Side-chain replacements in a nanobody against a Flavobacterium DUF4296 protein

The target was a DUF4296 domain-containing protein from Flavobacterium, possibly a single domain of it. Its binding site was largely helical and combined charged and hydrophobic side chains.

Target sequence: MKKFIAIGLLLLFVSCRQGNAVEKPGKLIEREKMADILYDLSLLQAIRSQSPNTLRDENVDPQQYIYKKYAIDSITLAQNHKYYASKLEEYAKIQEEVKARVQARIKENEPKKDIKK

Starting nanobody sequence: QVQLVESGGGLVQTGDSLRLSCAASGRILLISFLGWFRQAPGKERELVAAIRLGGGKTYYADFAKGRFTISRDNAKNMLYLRMSSLKPEDTAVYYCAAINRWPKDNWEEGVEYWGQGTQVTVSS

Both chains are numbered sequentially, without an antibody numbering scheme. On the target, Leu43, Leu44 and Ile47 offered a hydrophobic patch, with charged groups supplied by Asp36, Lys69, Arg101, Arg105 and Glu108. Every structure and outcome here came from computation, and none from experiment. Each step altered the template, the best design up to that point, and was compared with it.

Step 1. The predicted outcome of N100D/E112A was a large loss of binding. In CDR3, Asn100 had hydrogen-bonded to target Lys69, whereas Asp100 only grazed it despite the complementary charge. Binder Trp102 also lost its hydrogen bond to target Asp36. Binder position 112 made no lasting contact in either form, so its share of the loss was unclear.

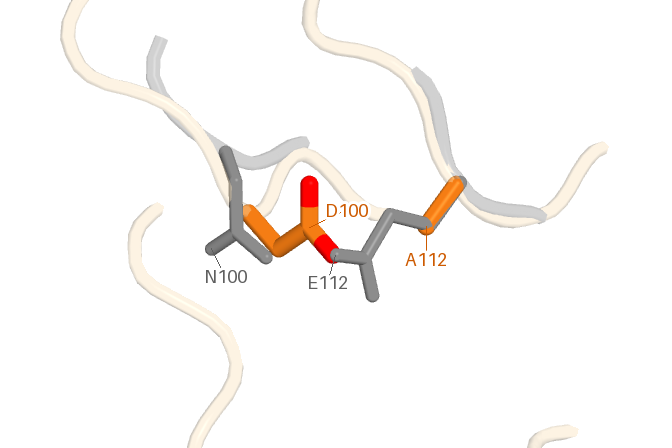
N100D/E112A, with no target residue near enough to draw; close-ups show old side chains in gray, new ones in orange and target residues in blue. Here and below, any dashes link polar atoms that lie close in one sampled model; the description keeps to bonds found in a majority of the models.

Step 2. Applied to the template, L29Q/S32Y strongly disfavored predicted binding. The variant could not be placed reliably on the target. In CDR1, Leu29 had rested against target Ile47 and Asn109, and Ser32 had hydrogen-bonded to target Lys69. A polar glutamine may have suited the first site poorly, or a tyrosine crowded the second.

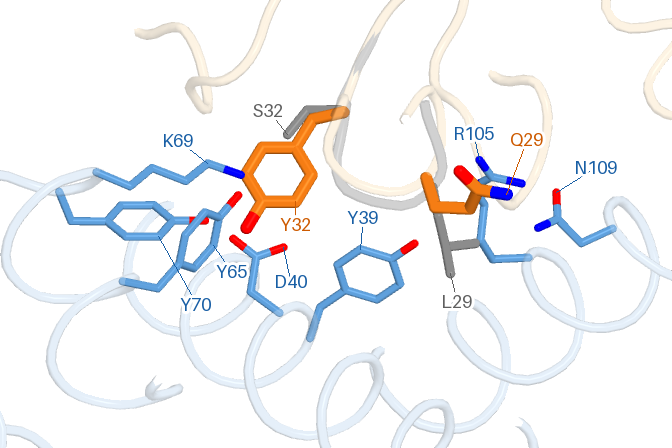
L29Q/S32Y overlaid on the template's pose, near target Asp40, Lys69, Arg105 and Asn109.

Step 3. G54S/W102Y produced looser predicted binding than the template. In CDR2, Ser54 exchanged glycine's backbone hydrogen bond to target Glu108 for contacts with target Tyr39 and Arg101. The smaller ring of binder Tyr102 kept target Lys33 and Tyr70 but lost Glu30, Glu32 and the hydrogen bond to Asp36. Either replacement could have been responsible.

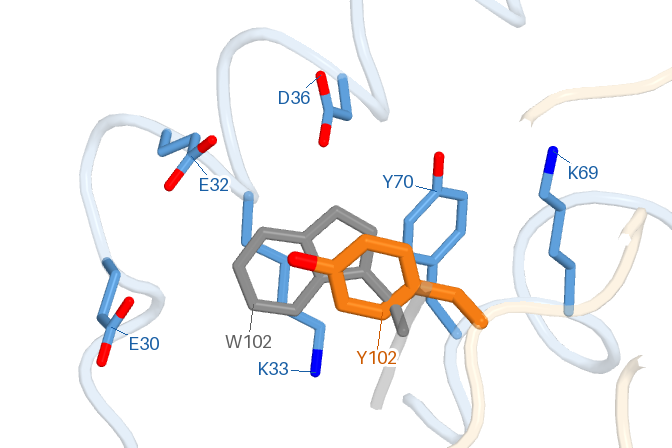
W102Y beside target Glu30, Lys33, Asp36 and Tyr70.

Step 4. Carrying R27K/S32E, the modelled complex appeared less stable than the template. Binder Lys27 preserved arginine's salt bridge to target Glu58. Binder Glu32 formed a salt bridge with target Lys69, but also brought its negative charge near target Asp36 and Asp40. That repulsion may have outweighed the new ion pair.

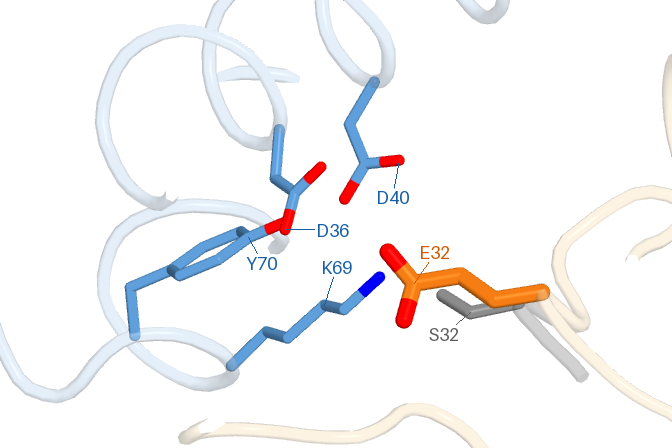
S32E among target Asp36, Asp40, Lys69 and Tyr70.

Step 5. The predicted result of S32A/G54P/N100G was a large loss of binding. No dependable pose emerged. The replacements removed the binder's Ser32 and Asn100 side chains that had bonded to target Lys69, while proline, which lacks an amide hydrogen, could not donate a backbone hydrogen bond to target Glu108.

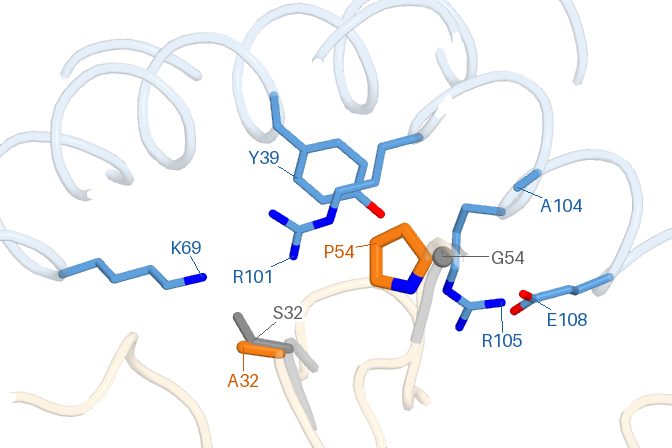
G54P and S32A overlaid on the template's pose, near target Lys69, Arg101 and Glu108.

Step 6. F33Y/G55L favored binding in the prediction. Binder Phe33 had made no lasting contact, but tyrosine, with its added hydroxyl, hydrogen-bonded to target Asp36. Binder Leu55 gave up glycine's backbone bond to target Glu108 and lay against target Ala100, Arg101 and Ala104. Either could have helped, and both entered the template.

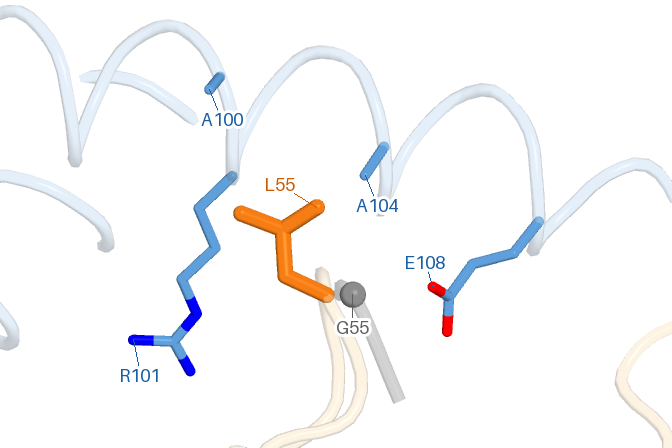
G55L beside target Ala100, Arg101, Ala104 and Glu108.

Step 7. N100D/K104P produced much looser predicted binding. Binder Asp100 only brushed target Tyr65 and Lys69, where asparagine had rested against the lysine. Proline removed the salt bridge from binder Lys104 to target Glu30 and made no lasting contact of its own. Binder Leu55 also slipped off target Ala100 and Ala104.

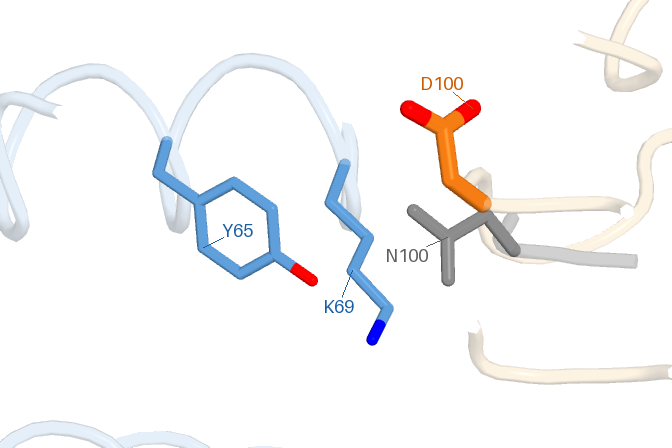
N100D near target Tyr65 and Lys69.

Step 8. With R27F/N100D/K104P, the modelled complex appeared less stable than the template. Binder Arg27 had by now only skimmed target Thr54, whereas phenylalanine lay against Thr54 and Glu58. Binder Asp100 bonded to target Tyr65 and Lys69, but Pro104 again forfeited the salt bridge to target Glu30. The loss was smaller than in step 7, suggesting that R27F, the only difference, helped.

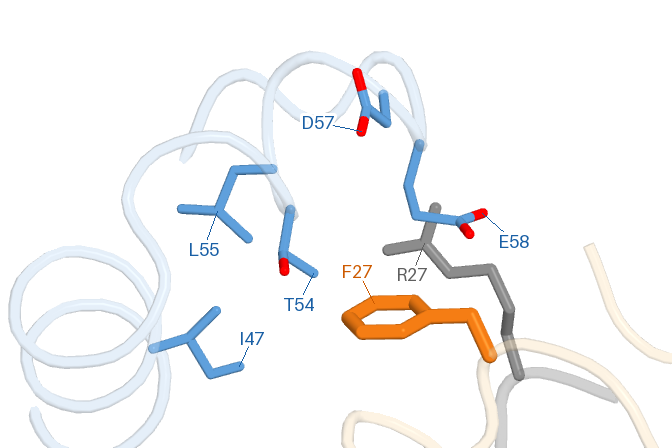
R27F near target Ile47, Thr54 and Glu58.

Step 9. The predicted outcome of R27K/Y59R was no real change in binding. Binder Lys27, like the arginine before it, hardly reached the target. Binder Arg59 turned tyrosine's hydrogen bond with target Glu32 into a salt bridge, apparently an even exchange. The template was retained.

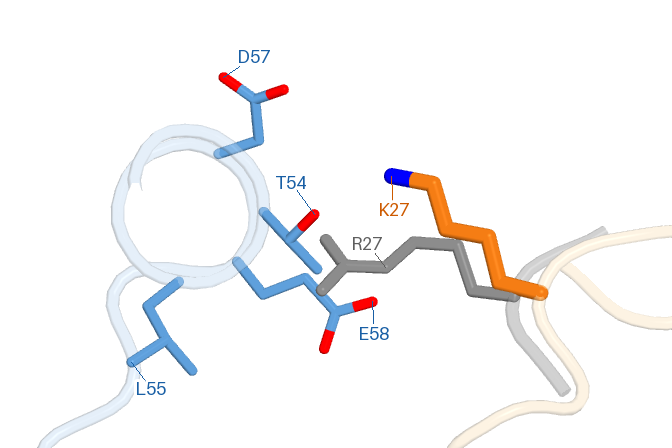
R27K near target Thr54, Asp57 and Glu58.

Step 10. Applied to the template, N100D/W102G/K104P favored predicted binding. Glycine abandoned the contacts of binder Trp102 with target Glu32, Lys33, Asp36 and Tyr70. However, binder Pro104 now settled against target Glu30 and Lys33, Asp100 stayed against target Lys69, and binder Arg101 hydrogen-bonded to the backbone of that lysine. Only W102G distinguished this variant from step 7, so removing the bulky ring probably let this version of CDR3 seat better. All three replacements were carried forward.

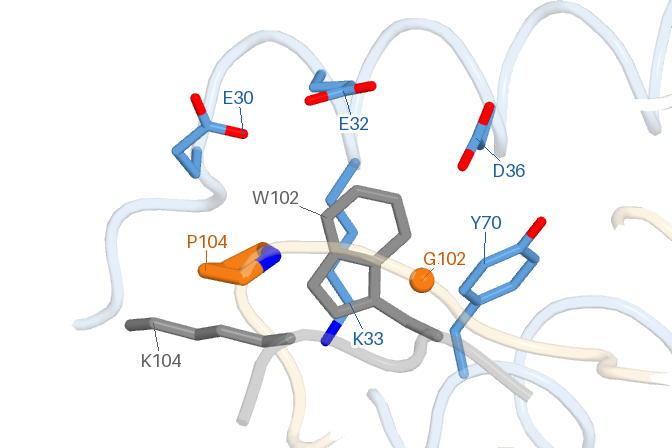
W102G and K104P beside target Glu30, Glu32, Lys33, Asp36 and Tyr70.

Step 11. L55G/D100L/R101G produced much looser predicted binding. Binder Gly55 traded leucine's nonpolar contacts for the backbone bond to target Glu108, and Leu100 still touched target Lys69. Removing the binder's Arg101 side chain cost the bond to that lysine's backbone and most of the contact with target Tyr70. This was a plausible cause, though it was not tested alone.

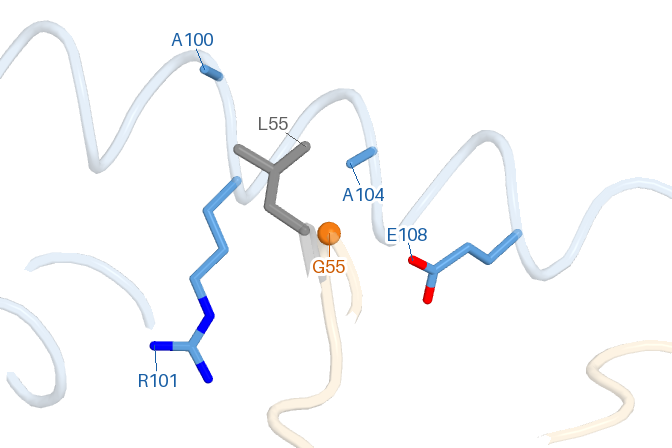
L55G near target Ala100, Arg101, Ala104 and Glu108.

Step 12. Carrying I28V/L55E/P104L, the modelled complex appeared far less stable than the template. Binder Val28 kept the backbone bond to target Arg105, while Leu104 kept target Lys33 but lost Glu30. Binder Glu55 gained a salt bridge to target Arg101 but left Ala100 and Ala104. Backbone bonds from binder Ser32 and Leu53 to that arginine also disappeared, perhaps offsetting the new ion pair.

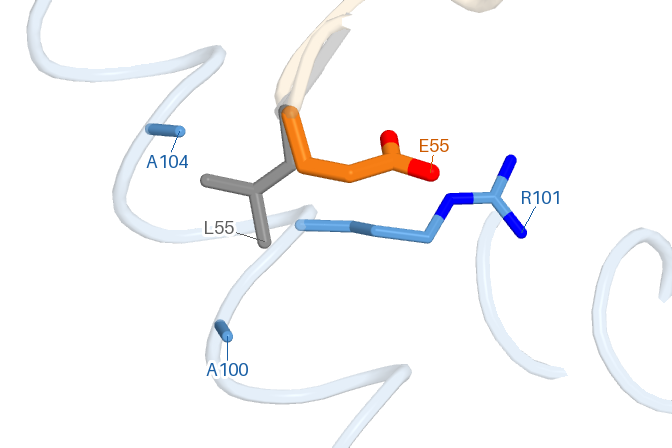
L55E beside target Ala100, Arg101 and Ala104.

Step 13. The predicted outcome of I28Q/S32L/R52W was a large loss of binding. The variant had no trustworthy pose. Binder Ile28 had bonded through its backbone to target Arg105, and Arg52 had lain against target Arg101 despite their like charges. Leucine could not reproduce the hydroxyl bond from binder Ser32 to target Lys69, and either it or tryptophan may have crowded the interface.

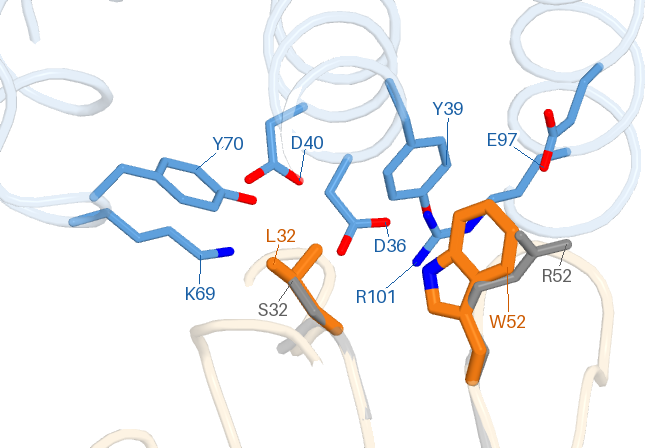
R52W and S32L overlaid on the template's pose, near target Tyr39, Asp40, Lys69 and Arg101.

Step 14. R27F/L55G favored binding in the prediction. Binder Phe27 lay against target Thr54 and Glu58, where arginine had no longer held any contact. Binder Gly55 surrendered leucine's contacts, but it and Gly54 regained backbone bonds to target Glu108. Binder Leu30 also gained contacts with target Val60 and Tyr65. The gain agreed with the benefit of Phe27 inferred in step 8, although glycine's share was not isolated. Both replacements entered the template.

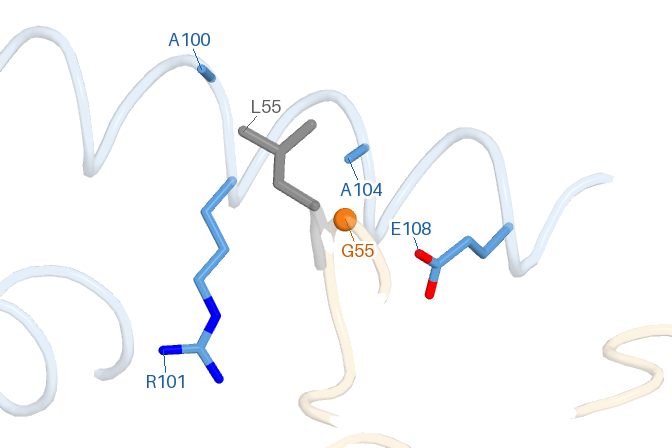
L55G with target Ala100, Arg101, Ala104 and Glu108.

Step 15. S32V/G55A produced much looser predicted binding. No reliable pose was found. Valine lacked the hydroxyl with which binder Ser32 had engaged target Lys69, and alanine may have restricted the backbone through which binder Gly55 reached target Glu108.

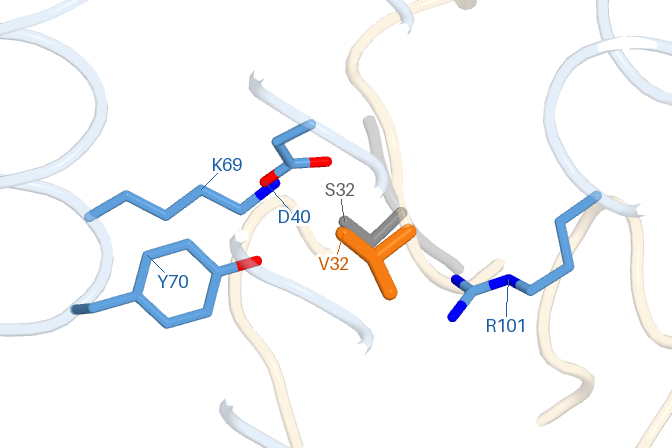
S32V near target Asp40, Lys69, Tyr70 and Arg101.

The best design was that of step 14, carrying R27F/F33Y/N100D/W102G/K104P relative to the start. It was predicted to bind far better than the starting nanobody, and its interface was modelled with confidence.

Final sequence: QVQLVESGGGLVQTGDSLRLSCAASGFILLISYLGWFRQAPGKERELVAAIRLGGGKTYYADFAKGRFTISRDNAKNMLYLRMSSLKPEDTAVYYCAAIDRGPPDNWEEGVEYWGQGTQVTVSS

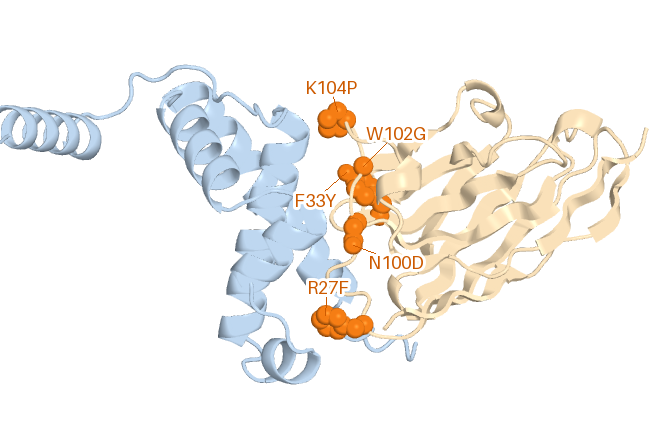
The final complex, with the target in pale blue, the binder in pale orange and side chains that differ from the start as orange spheres.

For this target, the predictions favored hydrophobic CDR1 side chains: Phe27 against target Thr54 and Glu58, Leu29 against target Ile47, and Leu30 against target Leu43, Leu44, Val60 and Tyr65. Beside them, they favored neutral hydrogen-bonding groups, with binder Ser32 engaging target Lys69 and binder Tyr33 engaging target Asp36. Binder Gly54 and Gly55 offered their backbone to target Glu108, which also paired with framework Arg72, although leucine was tolerated at position 55. In CDR3, the favored arrangement put Asp100 and Arg101 against target Lys69, Pro104 against target Glu30 and Asp105 opposite target Lys33.

The predictions argued against combining binder Asp100 and Pro104 with Trp102, where glycine fared much better. They also argued for leaving binder Ser32 alone: every variant that replaced it lost ground, though each carried other replacements too. A new salt bridge was no guarantee of a predicted gain, particularly where like charges lay nearby or backbone hydrogen bonds were lost.